Client: My target is a DUF2922 domain-containing protein from Clostridium: MEYILSMTFNTEGGKTTSLSITGVKNDITEEHVLALMDLIIEKNIFLVDSGSLISKNSAKLTQRVVTKYEVA

My starting binder is a nanobody: EVQLVESGGGLVQPGRSLTLSCAASGFDLEGFQFGWYRQAPGKQRELVAAIFGGFFNEADSVKGRFTISRDNAKNSIYLQMNSLRPEDTALYYCAAKDFSLQKYYWGQGTQVTVSS

Folding the sequences together gives this model.
């Protein structure tokens, strides 16, 4: 199973943008996610077209499950 | 000296795939943010995808279709483009941001044309 954490931020330009990371454990907590998002904003470690990240918008953890079916 | 050289562009039919490569020299990849940008004729250059450390971003217009990755051993950044559409036609640039100098480095670009 693969888990993808997607974190959505508000930016200086007024649009939102998302940063994602794969390989997270399914036991990651809300407190861990909020702290990570605050650190990303504080360190200003990622720039996108809409400017600096200024505040947290939302986050989601997505599970990816792949099932293959033999068809021939 | 920092240099970025893109390759892998070409003419493809809609629905097909291409992989763009960006060979980087003159620096270690680990300390830089990398991005793929594109510019279609008459349009502003836009960010397509970016990667720094384990974090990545994909523009909404390509989400689920394009994937950015890096290979530190080969000093290379890749853009896997799947399910290509005519609106993906553009000149694609690799860029690197040096956080210590707050400076961007740009490649010369590679053309991707998606047409029947």
């Amino acid at each position: 199973m693969e888990y993808i954490l997607s974190m959505t931020f508000n930016t200086e330009g007024g649009k939102t943008t998302s940063l994602s990371i794969t390989g997270v454990k399914n036991d990651i907590t809300e407190e861990h996610v909020l702290a990570l998002m605050d650190l990303i904003i504080e360190k200003n470690i990622f720039l996108v077209d809409s400017g600096s990240l200024i505040s947290k918008n939302s986050a989601k953890l997505t599970q990816r499950v792949v099932t293959k079916y033999e068809v021939a | 000296e920092v240099q970025l050289v893109e390759s892998g562009g070409g003419l493809v039919q809609p629905g097909r795939s291409l992989t763009l490569s960006c060979a980087a020299s003159g620096f270690d990849l680990e300390g830089f943010q990398f991005g793929w940008y594109r510019q279609a004729p008459g349009k502003q250059r836009e960010l397509v995808a970016a990667i720094f450390g384990g974090f990545f971003n994909e523009a909404d217009s390509v989400k689920g279709r394009f994937t950015i990755s890096r290979d530190n051993a080969k000093n290379s950044i890749y853009l896997q483009m799947n399910s290509l559409r005519p609106e993906d036609t553009a000149l694609y640039y690799c860029a690197a941001k040096d956080f210590s100098l707050q400076k961007y480095y740009w490649g010369q670009g590679t053309q991707v044309t998606v047409s029947s």

How does it sit?

Consultant: The structures and binding effects here are all computed, not measured. Numbering runs sequentially along each chain. The binder's CDR2 lies along target strand residues T17 to T22, with binder F55 among hydrophobic side chains. All three CDRs and framework L47 meet the target loop from I45 to D49.

Client: Binder I51 grazes target F46, and binder F52 rests on target I45 and F46. Do I to Y at position 51 and F to H at 52 make a weaker or stronger partner?

Consultant: Weaker, the prediction suggests. No reliable pose emerges, so contacts cannot explain it. The start remains our baseline.

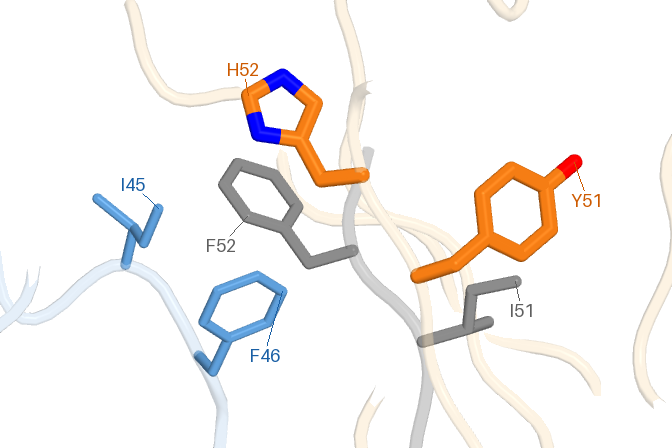
I to Y at 51 and F to H at 52, with old side chains gray, new ones orange, and target I45 and F46 blue. The close-ups each come from a single predicted structure, whose polar contacts are dashed; the text follows the consensus of the predictions, so the two can differ.

Client: Binder N57 hydrogen-bonds to target T17 and the S18 backbone and touches F46; binder K97 lies against target L47. Explain what N to L at position 57 with K to V at 97 does.

Consultant: It impairs predicted binding and is dropped. The placement is uncertain, but leucine's side chain cannot make those hydrogen bonds.

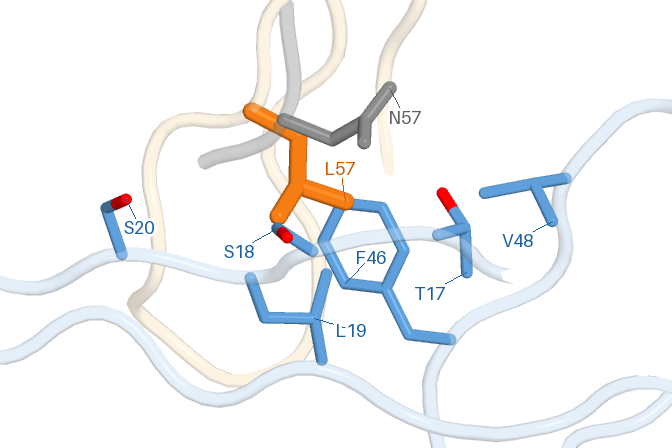
N to L at 57, overlaid on the earlier pose, near target T17, S18 and F46.

Client: At those same sites, how does N to H at position 57 with K to R at 97 fare?

Consultant: It fares better in the model and becomes the baseline. Binder H57 keeps both hydrogen bonds and adds target V48, while R97 still meets target L47. The extra packing may help, though neither substitution is isolated.

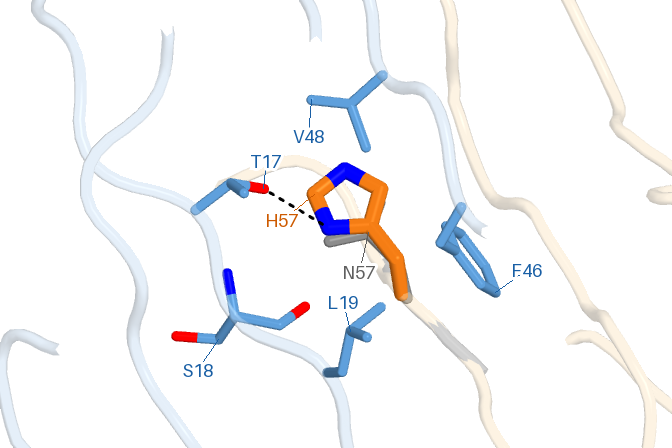
N to H at 57, with target T17, S18, F46 and V48.

Client: Binder Q33 touches target F46 and hydrogen-bonds to the target's L47 backbone; binder F55 nestles among target M7, I21, L36 and I40. Does Q to D at position 33 with F to I at 55 gain or lose affinity?

Consultant: It loses much predicted affinity, with no dependable pose. Shorter, charged aspartate might miss the backbone bond, but the two effects are entangled.

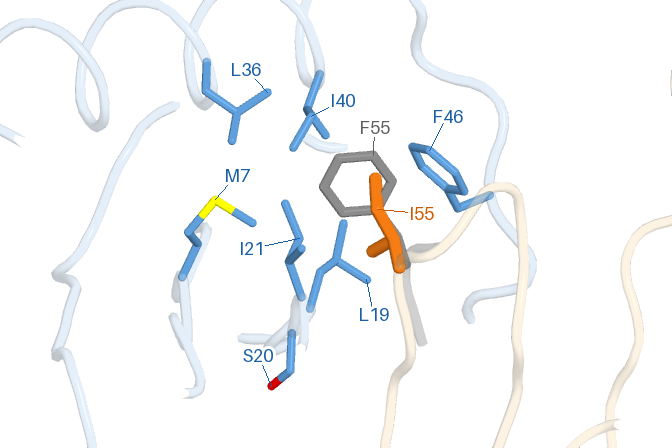
F to I at 55, with target M7, I21, L36 and I40.

Client: Binder A50 contacts target F46. Categorise A to W at position 50, paired with F to V at 55 in that hydrophobic patch.

Consultant: Strongly affinity-reducing, by prediction. The geometry is unresolved; tryptophan may crowd target F46, or valine may underfill the patch.

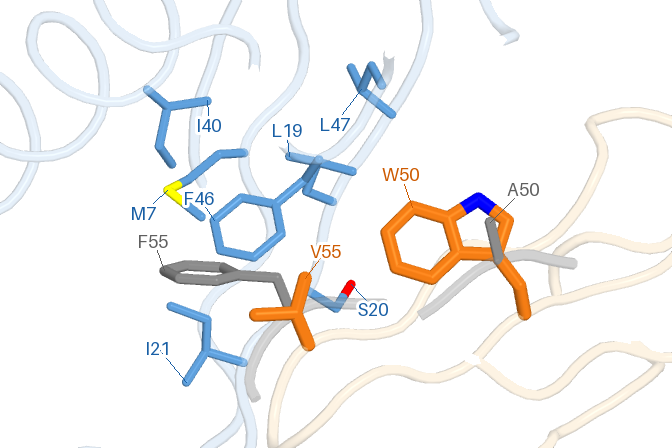
A to W at 50 and F to V at 55, with target I21, I40 and F46.

Client: Binder F56 pairs backbones with target S20 and covers S20 and T22. Is a mutant with F to L at position 56 and F to W at 55 weaker or stronger?

Consultant: Much weaker, as modelled, with no clear pose. Tryptophan could be too bulky, or leucine could cover the strand poorly.

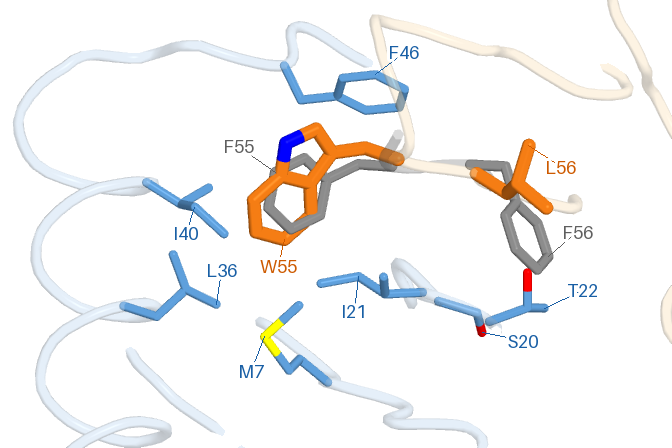
F to W at 55 and F to L at 56, with target S20, I21, T22 and I40.

Client: Binder F99 leans on target I45. What does F to H at position 99 do?

Consultant: It leaves predicted binding about unchanged, so the baseline stays. Histidine still touches target I45 and hydrogen-bonds to its backbone, perhaps offsetting reduced hydrophobicity.

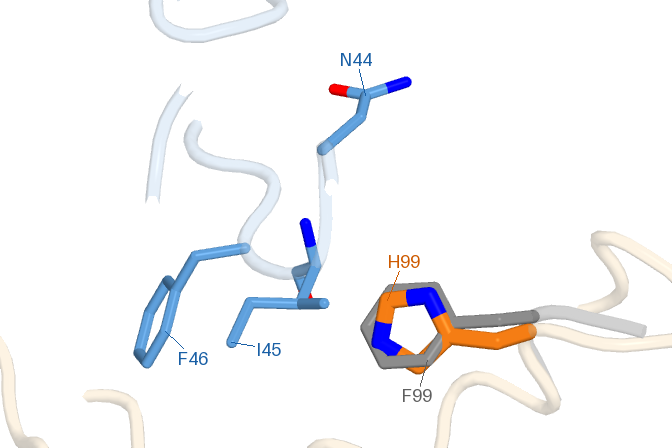
F to H at 99, with target N44, I45 and F46.

Client: Binder H57 bonds to target T17 and S18 and touches F46 and V48; binder R97 meets target L47. How does H to T at position 57 with R to I at 97 fare?

Consultant: Far worse, in the prediction. No trustworthy pose results, but both shorter side chains may fall short of their partners.

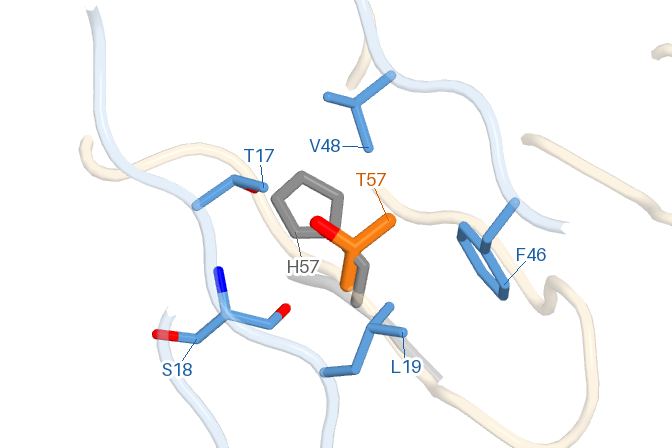
H to T at 57, overlaid on the earlier pose, near target T17, S18 and V48.

Client: Along target strand T17 to T22, does F to T at position 56 with H to N at 57 gain or lose affinity?

Consultant: Computed affinity falls sharply, and the placement is unclear. Asparagine served in the starting binder, so I suspect losing the ring at 56 contributes.

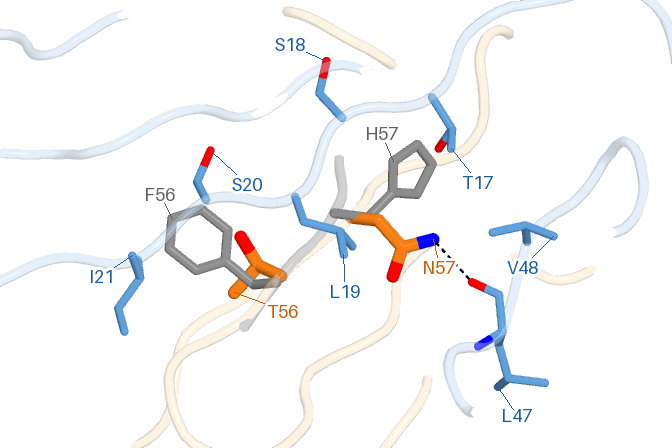
F to T at 56 and H to N at 57, with target T17, S18, S20 and V48.

Client: Categorise Q to E at position 33, beside target F46 and L47, again with H to N at 57.

Consultant: Heavily affinity-reducing, as computed, without a settled pose. Glutamate cannot donate glutamine's hydrogen bond, which may compound any cost of losing histidine.

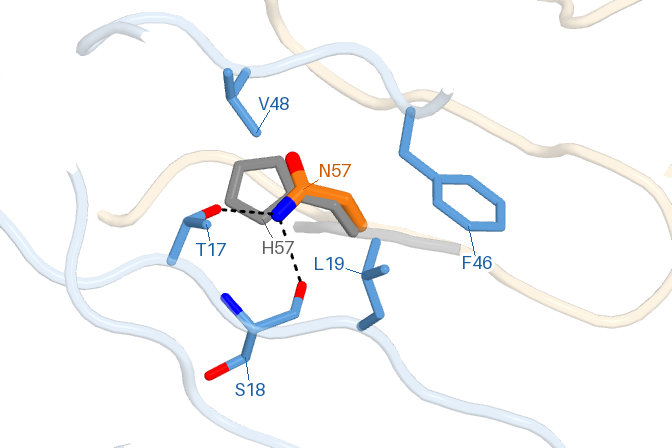
H to N at 57, with target T17, S18, F46 and V48.

Client: Binder F55 still contacts target M7, I21, L36 and I40, and binder F99 target I45. Does F to I at both positions 55 and 99 make a weaker or stronger partner?

Consultant: Much stronger, by prediction, and this becomes the baseline. Binder I55 contacts target L19, I21, I40 and F46, while I99 keeps target I45. Binder H57 trades target F46 for L19, R97 gains a bond to the target's N44 backbone, and binder E46 sits near like-charged target D49. Branched side chains may seat the binder better. Since I55 also appeared in the poor mutant carrying D33, suspicion there shifts toward aspartate.

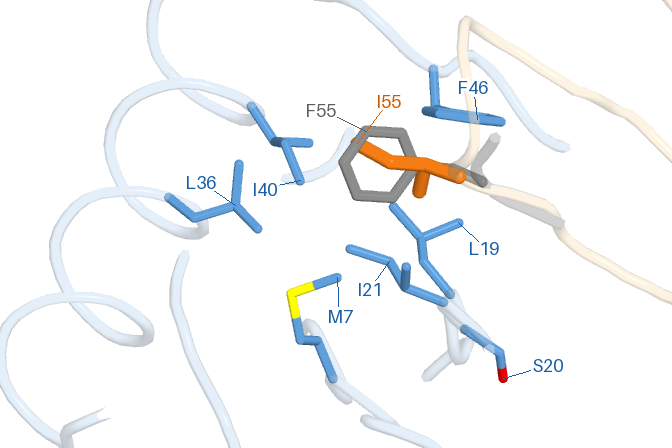
F to I at 55, with target L19, I21, I40 and F46.

Client: Binder R97 now bonds to the target's N44 and I45 backbones, and I99 touches target I45. Explain what R to G at position 97 with I to H at 99 does.

Consultant: It greatly impairs modelled binding. Binder H99 bonds to target N44 and touches N44 and L47, but G97 makes no lasting contact. Bonds from binder H57 to target T17 and binder Q102 to target N44 also vanish, suggesting a loosened polar network.

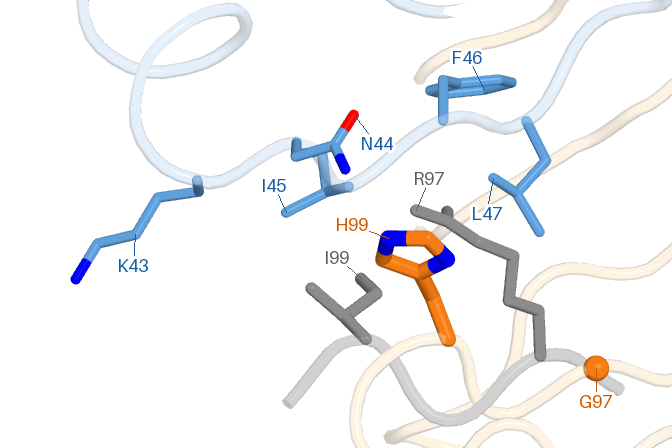
R to G at 97 and I to H at 99, with target K43 through L47.

Client: Binder I51 skims target F46, while H57 bonds to target T17 and S18. How does I to Y at position 51 with H to F at 57 fare?

Consultant: Far worse, computationally, with no credible pose. Phenylalanine lacks histidine's hydrogen-bonding nitrogens, though tyrosine may also be responsible.

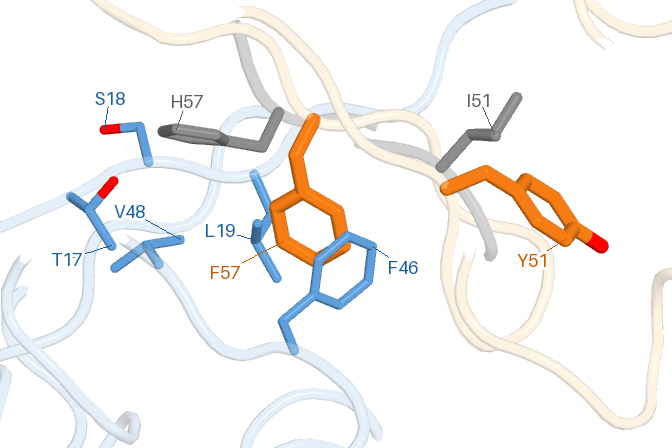
I to Y at 51 and H to F at 57, overlaid on the earlier pose, near target T17, S18 and F46.

Client: Binder F56 covers target S20 and T22, and R97 holds the target loop's backbone. Does F to N at position 56 with R to E at 97 gain or lose affinity?

Consultant: It is expected to lose a great deal. The contacts are uncertain, but asparagine offers less packing surface, and glutamate cannot donate bonds to backbone carbonyls.

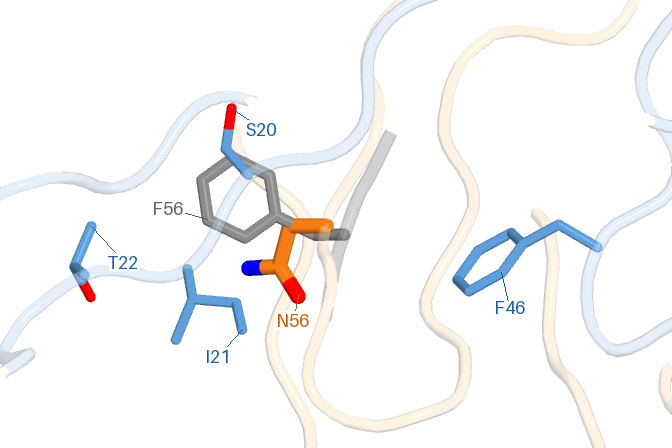
F to N at 56, overlaid on the earlier pose, near target S20 and T22.

Client: Categorise F to T at position 56, over target S20 and T22, with I to H at 99, on target I45.

Consultant: Markedly affinity-reducing, in the model. Binder T56 keeps the backbone pairing and adds a bond to target S20, but loses the ring's packing. H99 still touches target I45, while binder R97 loses both backbone bonds. Either loss could matter.

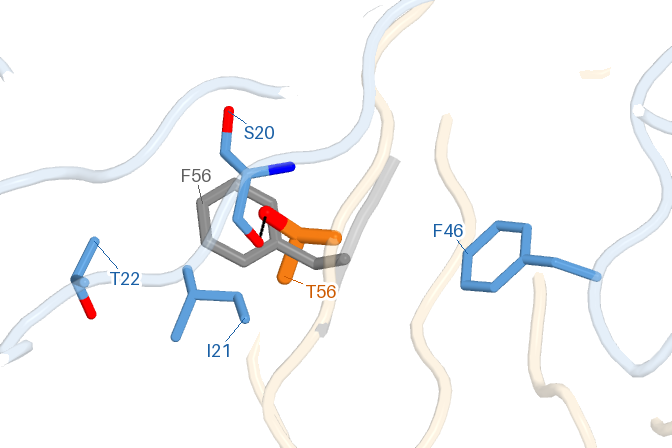
F to T at 56, with target S20, I21 and T22.

Client: Binder F52 rests on target I45 and F46. Does F to Y at position 52 make a weaker or stronger partner?

Consultant: Stronger, the prediction indicates, making it the baseline. Tyrosine touches the same residues, so the contacts don't explain the gain.

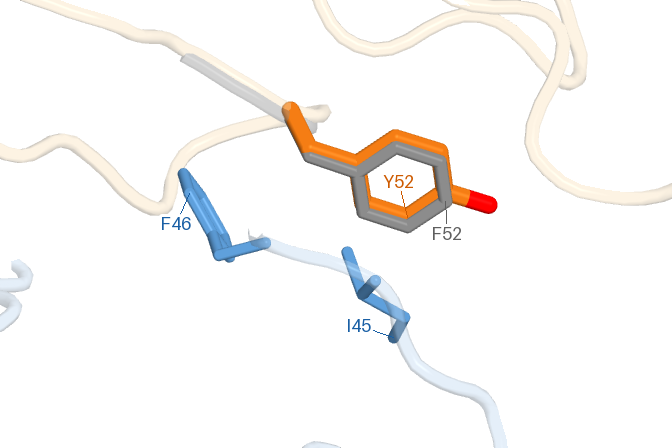
F to Y at 52, with target I45 and F46.

Client: Binder I99 sits against target I45. What does I to H at position 99 do alone?

Consultant: It severely impairs predicted binding. Histidine leaves target I45 for N44, bonding to the K43 and N44 backbones, while binder R97 and Q102 lose their bonds to N44. Histidine matched phenylalanine in an earlier baseline, so isoleucine's shape, beyond hydrophobicity alone, probably suits this spot.

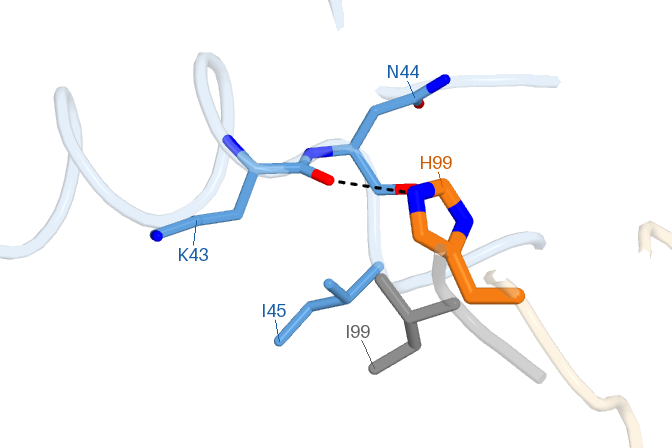
I to H at 99, with target K43, N44 and I45.

Client: Which design comes out best?

Consultant: The one carrying Y52, I55, H57, R97 and I99, predicted to bind far better than the start, with a confidently modelled interface: EVQLVESGGGLVQPGRSLTLSCAASGFDLEGFQFGWYRQAPGKQRELVAAIYGGIFHEADSVKGRFTISRDNAKNSIYLQMNSLRPEDTALYYCAARDISLQKYYWGQGTQVTVSS

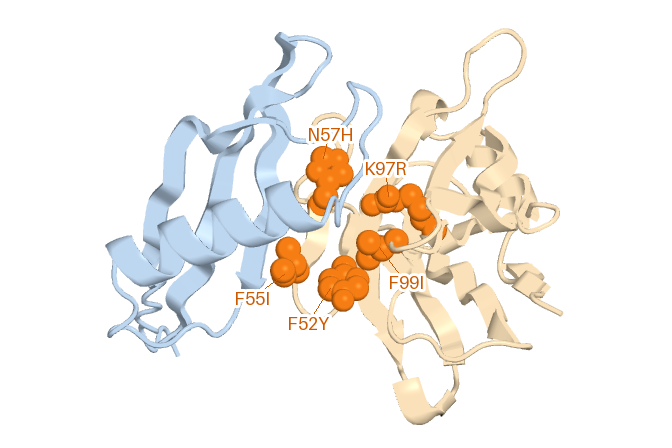
The final complex, with the target pale blue, the binder pale orange and side chains changed from the start as orange spheres.

Client: What does this target want from a binder?

Consultant: The predictions favor hydrophobic packing framed by hydrogen bonds to the target's backbone. Along the strand, they favor isoleucine at binder position 55, phenylalanine at 56 over target S20 and T22, and histidine at 57 bonding to target T17 and S18. At the loop, they favor tyrosine at 52 and isoleucine at 99 against target I45, with glutamine at 33 and arginine at 97 bonding to backbone.

They disfavor replacing I99 with histidine. Less certainly, since these substitutions came in pairs, they disfavor acids at 33 or 97, large aromatics at 50 or 51, valine or tryptophan at 55, losing the ring at 56, and side chains at 57 or 97 that cannot keep those hydrogen bonds.